Designing a nanobody against a putative phage tail assembly chaperone

The target is a putative phage tail assembly chaperone from Alteromonadales, possibly one domain of it: MAFEKKIKLEILGTDFEFTVSGAAYDKLQTELVKPKPKHKQAFTNFLTGVVNDKQRNDLIEIVKKPGAPFEIANALIEEYQDDLDIVVKK

The starting nanobody, numbered sequentially rather than by an antibody scheme: QVQLAESGGGLVQPGGSLRLSCSASGGVDRASSEGWYRQAPGKQRELVASIFPRINGVTNYADSVKGRFTISRDNVEKRVYLEMNNLKPEDTAVYYCNAREKRVSYWGQGTQVTVSS

All structures here are computed, and each verdict reflects a predicted interface rather than a measured affinity.

1. The first candidate, S32T/S33T/V58D, is predicted to be severely damaging. In the starting binder, Ser32 makes a backbone hydrogen bond to target Asn74, Ser33 grazes that residue, and Val58 rests against target His39, Phe43 and Phe70. The variant cannot be placed reliably. Burying a charged aspartate among aromatic rings is a plausible cause, but the three swaps cannot be separated. The start remains the working design.

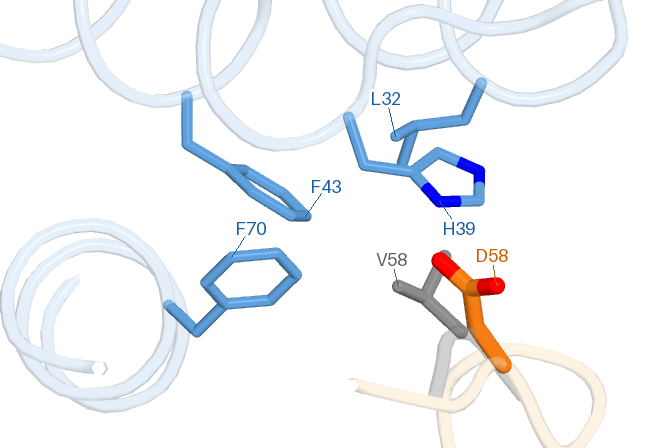
V58D overlaid on the earlier design's pose, with the old side chain gray, the new one orange, and target Leu32, His39, Phe43 and Phe70 blue. In every panel, a dashed line is a polar contact in that particular model; the description keeps to bonds found in a majority of the models.

2. P53L, in CDR2, is predicted to be advantageous. Proline has no lasting contact, and leucine only brushes target Asn74. Elsewhere, binder Arg54 gains a backbone hydrogen bond to target Asn74, Ser32 packs against target Glu78, and Arg30 pairs with target Asp83, while CDR3 loses bonds to target Glu78 and Asp82. Removing proline's backbone constraint may let the loop settle better. Leu53 is carried forward.

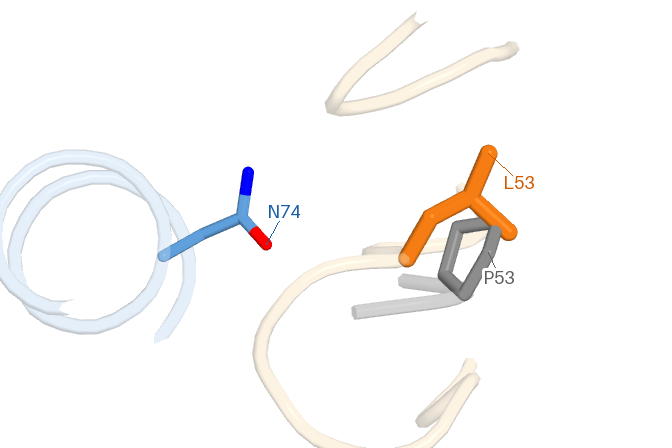
P53L beside target Asn74.

3. The CDR2 swap I55L is predicted to be advantageous and joins the working design. Both side chains lie against target Phe43, Phe70, Ala73 and Asn74, so the partners alone do not explain the gain. Leucine branches farther from the backbone than isoleucine, a shape that may better suit this largely hydrophobic patch.

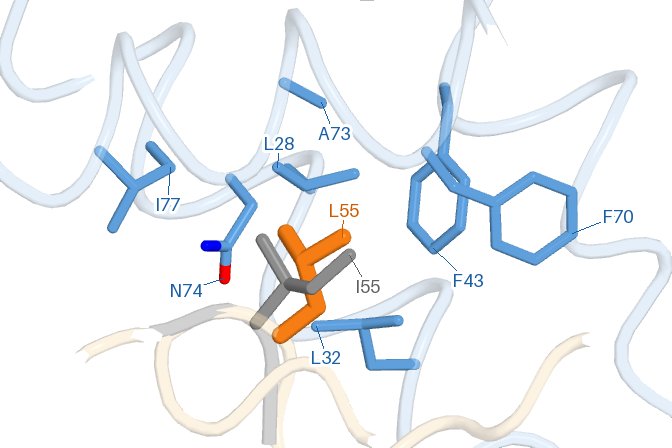
I55L among target residues including Phe43, Phe70, Ala73 and Asn74.

4. In CDR1, S32N is predicted to be damaging. Asparagine preserves serine's hydrogen bonds to target Asn74 and Glu78 and its packing against Glu78. However, binder Arg54 loses contact with target Ile77 and Gln81, and Asn56 leaves target Leu32. The larger side chain may displace CDR2, at a cost that new contacts from binder Leu55 and Lys102 do not repay. Serine stays.

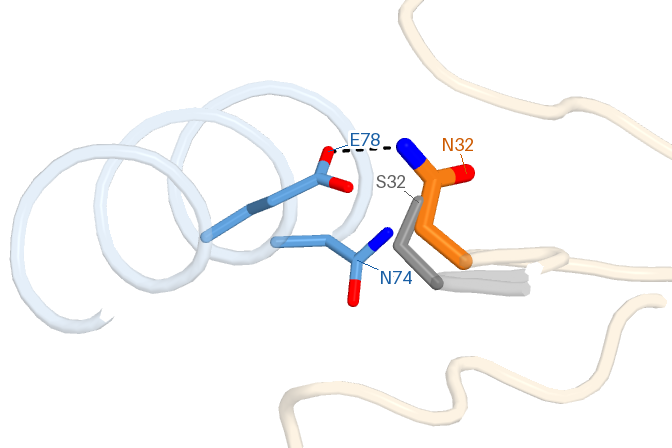
S32N with target Asn74 and Glu78.

5. L55Y is predicted to be highly damaging. Leucine's packing against target Phe43, Phe70, Ala73 and Asn74 gives way to a complex with no dependable arrangement. Tyrosine brings a broad ring and a polar hydroxyl, probably more than this patch can accommodate. The working design retains leucine.

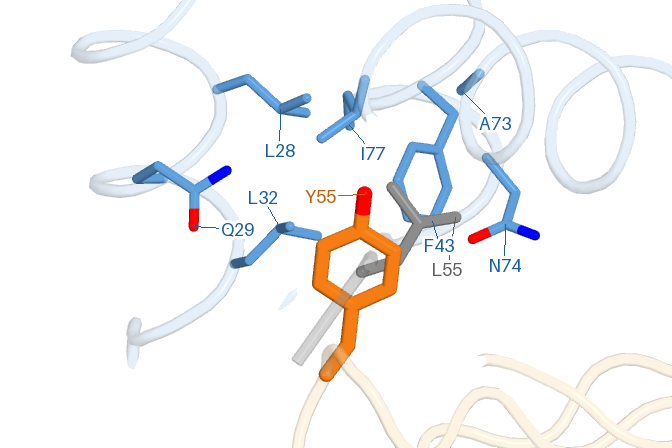
L55Y with target residues including Leu28, Leu32, Phe43 and Ile77.

6. A31I, in CDR1, is predicted to be tolerated, with essentially no change. Neither alanine nor isoleucine holds a contact with the target, which may explain why the added bulk matters little. Binder Lys102 gains packing against target Glu78 and a salt bridge to Asp82 without evident benefit. The swap is not adopted.

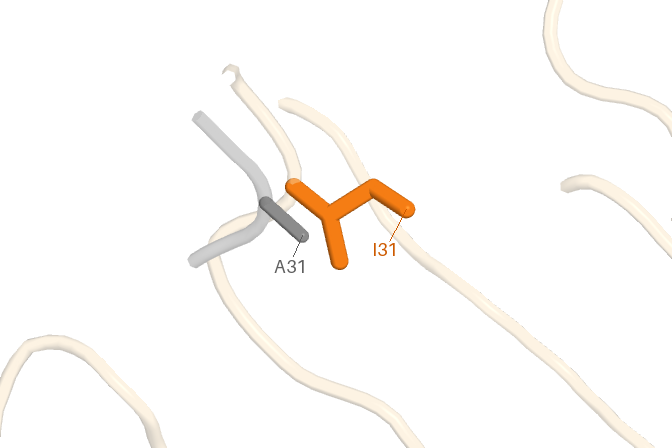
A31I, with no target residue near enough to draw.

7. The candidate S33H is predicted to be damaging and is set aside. Serine and histidine at this CDR1 position both merely skim target Asn74, so the contacts leave the result unexplained. The ring might disturb the binder's own loop.

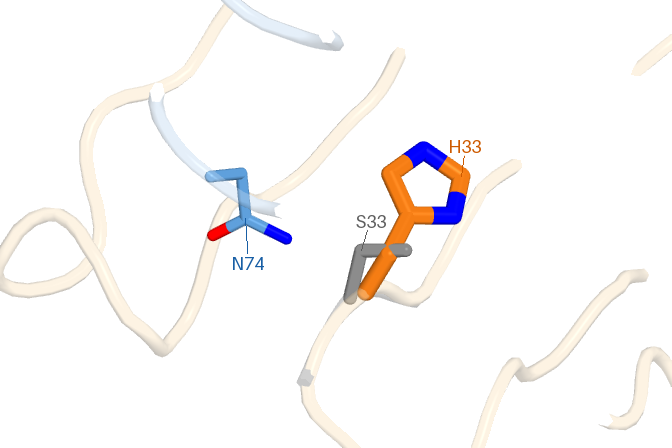
S33H next to target Asn74.

8. In CDR3, E101I is predicted to be advantageous. The binder's glutamate lightly touches target Glu78, whereas isoleucine has no persistent partner. Binder Arg100 gains a salt bridge to target Glu78, Tyr37 a hydrogen bond to target Glu71, and Arg103 packing against target Glu79, although Ser32 and Lys102 each lose a contact with target Glu78. The likely benefit is the removal of a negative charge facing an acidic helix. Ile101 enters the working design.

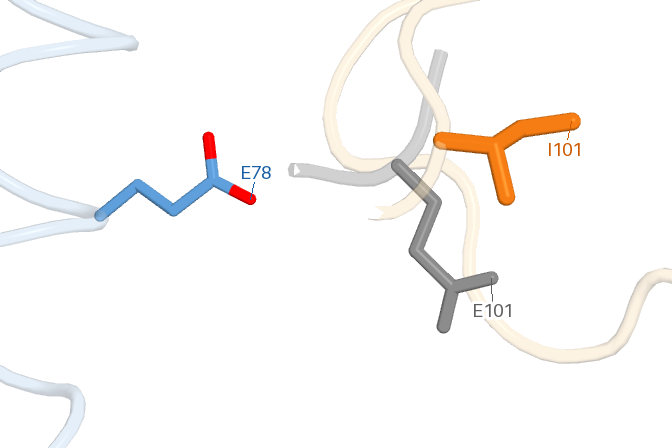
E101I near target Glu78.

9. R100G is predicted to be damaging. Glycine cannot replace the salt bridge from this CDR3 arginine to target Glu78, and binder Tyr37 also loses its hydrogen bond to target Glu71. Binder Arg54 pairs with Glu78 instead, apparently without making up the difference. Lost positive charge and a more flexible backbone could both contribute. The swap is dropped.

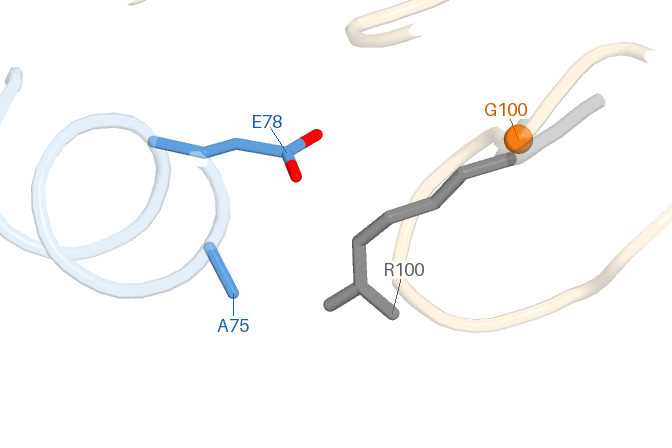
R100G with target Ala75 and Glu78.

10. The CDR2 swap T59D is predicted to be tolerated, neither helping nor harming. Both residues make only glancing contact with target Phe70, and binder Arg54 gains a salt bridge to target Glu78. At the rim of the interface, the aspartate can presumably remain in water. The working design keeps threonine.

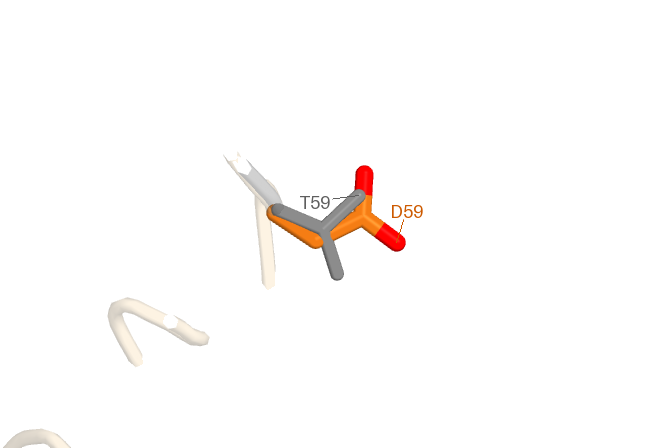
T59D, with no target residue within drawing distance.

11. Together, F52W/R54W/V58M are predicted to be severely damaging. In the working design, Phe52 lies against target Phe70, Glu71 and Asn74, and Val58 against target His39, Phe43 and Phe70. Binder Arg54 runs along target Asn74, Ile77 and Glu78 and hydrogen-bonds to Gln81. With all three replaced, no trustworthy binding mode emerges. Crowding is plausible, but this candidate cannot show which swap is responsible, and none is kept.

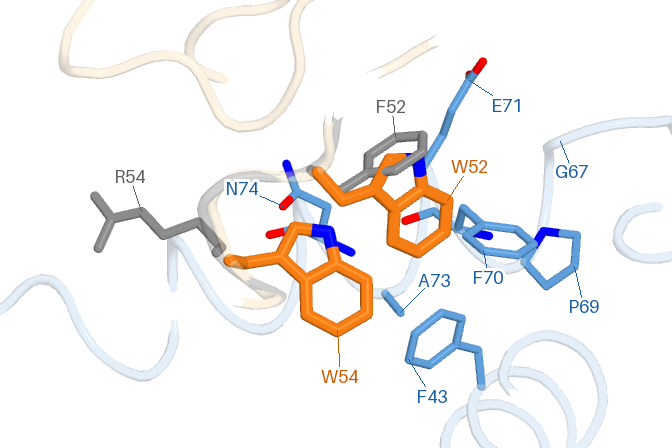
R54W and F52W overlaid on the earlier design's pose, with target residues including Phe43, Phe70, Glu71 and Asn74.

12. R30K is predicted to be tolerated, leaving the design about level. By this stage the CDR1 arginine has no stable target contact, and lysine finds none either. Preserving the charge at an unengaged position would be expected to matter little. The working design is unchanged.

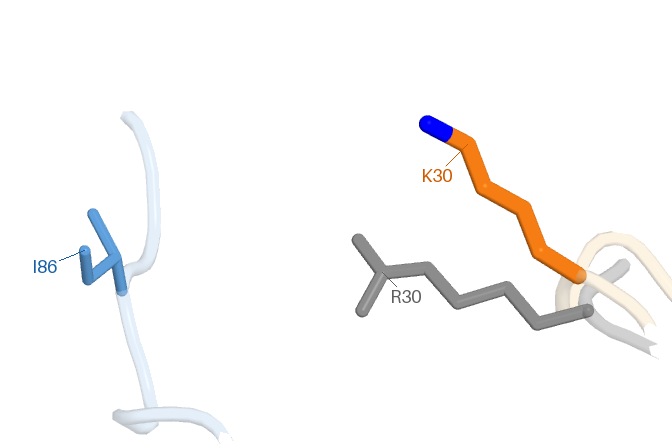
R30K with target Ile86.

13. The reversion L55I is predicted to be damaging. Isoleucine retains leucine's contacts with target Phe43, Phe70, Ala73 and Asn74, and even adds Ile77. Read alongside candidate 3, this suggests that the shape of the fit matters more here than touching additional residues. Leucine stays.

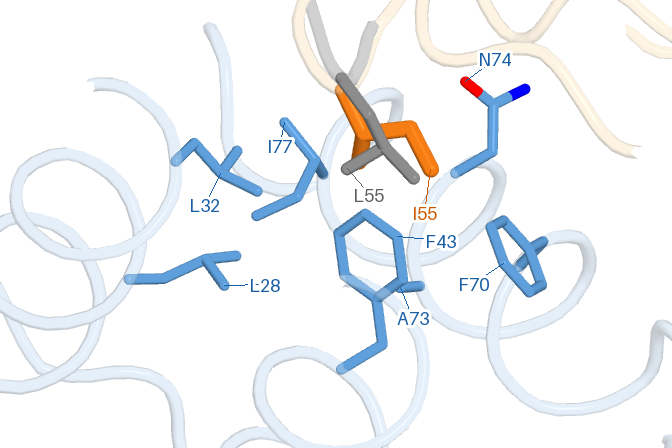
L55I among target residues including Phe43, Phe70, Ala73, Asn74 and Ile77.

14. R103P, in CDR3, is predicted to be tolerated, with no clear net effect. Proline gives up arginine's packing against target Glu79 and its salt bridges to Glu79 and Asp82. Meanwhile binder Ser32 adds a hydrogen bond to target Asn74, and binder Arg54 and Lys102 gain contacts with target Glu78. These may compensate, or the lost bridges may be worth little, as exposed ones often are. Arginine is retained.

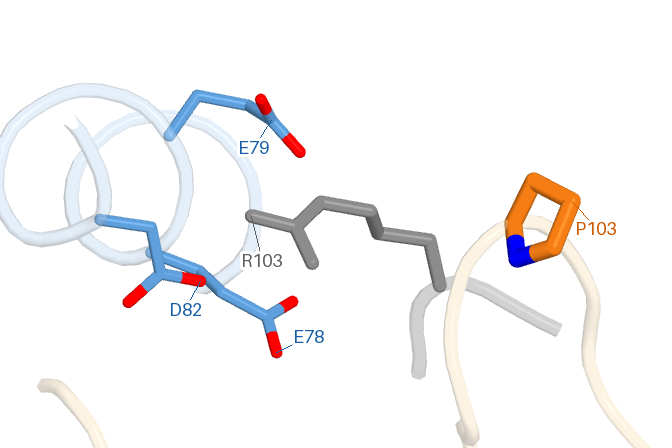
R103P with target Glu78, Glu79 and Asp82.

15. The candidate S32K/F52W/L55F is predicted to be highly damaging. It enlarges the serine that bonds to target Asn74 and Glu78, along with two side chains that meet target Phe70 and Asn74. The variant's position on the target becomes uncertain. Excess bulk is a reasonable inference, though the blame cannot be divided. All three swaps are discarded.

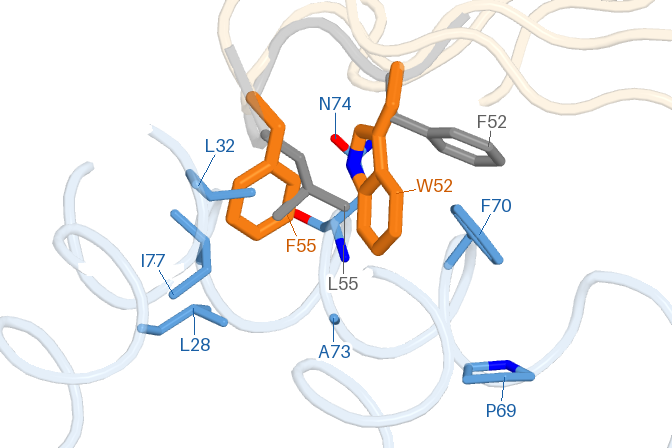
L55F and F52W overlaid on the earlier design's pose, with target residues including Leu32, Phe70, Ala73 and Asn74.

16. On its own, F52W is predicted to be severely damaging. Tryptophan still meets target Phe70, Glu71 and Asn74, but the hydrogen bonds from binder Ser32 to target Glu78 and from binder Tyr37 to target Glu71 disappear. The larger ring may push neighbouring groups out of position. This swap could account for candidates 11 and 15, though that does not clear their other swaps. Phenylalanine stays.

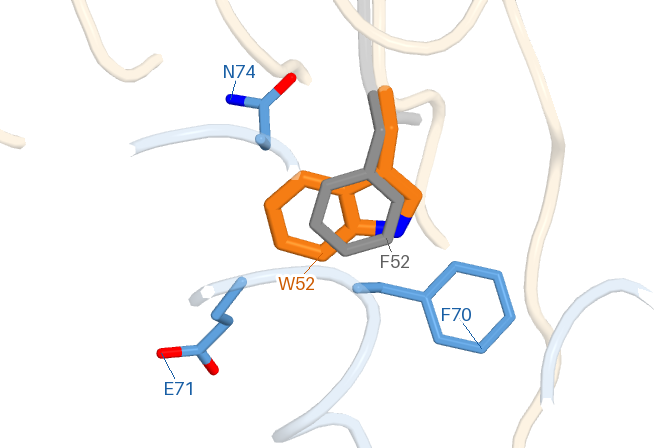
F52W against target Phe70, Glu71 and Asn74.

17. R30K/A31I/R100K is predicted to be advantageous, and all three swaps are adopted. Where binder Arg100 pairs with target Glu78, Lys100 pairs with target Glu71. Binder Lys30 just reaches Glu78, and Ile31 remains unengaged. Binder Ser32 and Lys102 gain contacts with Glu78, and Lys102 bridges to target Asp82, while binder Tyr37 and Arg103 release target Glu71 and Glu79, respectively. The earlier neutrality of R30K and A31I points toward R100K, but it is never tested alone, so the credit belongs to the combination.

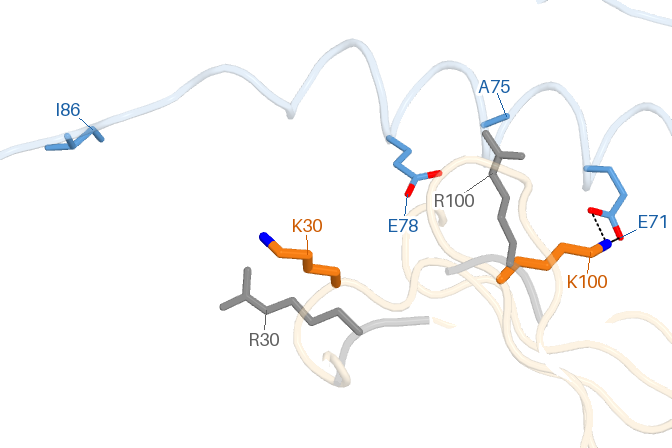
R100K and R30K with target Glu71, Ala75, Glu78 and Ile86.

Candidate 17 is the best design overall. It carries R30K/A31I/P53L/I55L/R100K/E101I, and its confidently modelled interface is predicted to be far better than that of the start.

Its sequence: QVQLAESGGGLVQPGGSLRLSCSASGGVDKISSEGWYRQAPGKQRELVASIFLRLNGVTNYADSVKGRFTISRDNVEKRVYLEMNNLKPEDTAVYYCNAKIKRVSYWGQGTQVTVSS

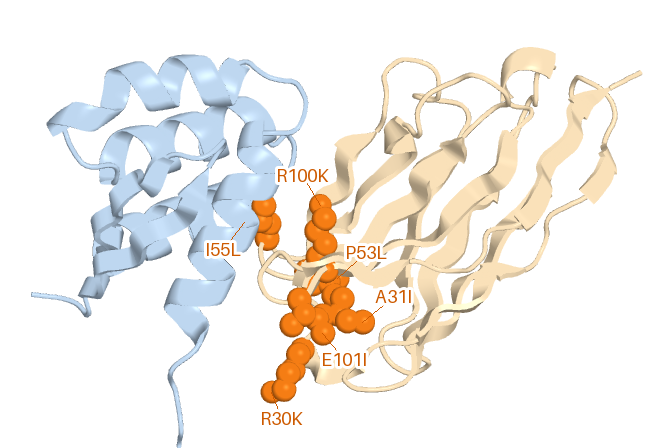
The final complex, with the target pale blue, the binder pale orange, and side chains that differ from the start as orange spheres.

For this target, the predictions favor closely fitted hydrophobic side chains over the patch around its Phe43 and Phe70. The binder supplies Phe52, Leu55 and Val58, supported by Asn56 against target Leu32 and Asn60 against target Phe70. Shape appears decisive: position 52 prefers phenylalanine to tryptophan, and position 55 prefers leucine to isoleucine or tyrosine. Nearby, a small Ser32 and a long Arg54 hydrogen-bond to the target helix bearing Asn74, Glu78 and Gln81, and leucine is favored over proline at binder position 53.

Toward the target's acidic Glu71, Glu78 and Asp82, the predictions favor positive side chains at binder positions 100 and 102, and an uncharged one at 101. Binder positions 30, 31, 59 and 103 accept the swaps tried. The changes to avoid are larger rings at 52 or 55, added bulk at 32 or 33, glycine at 100 and, less certainly, a negative charge at 58.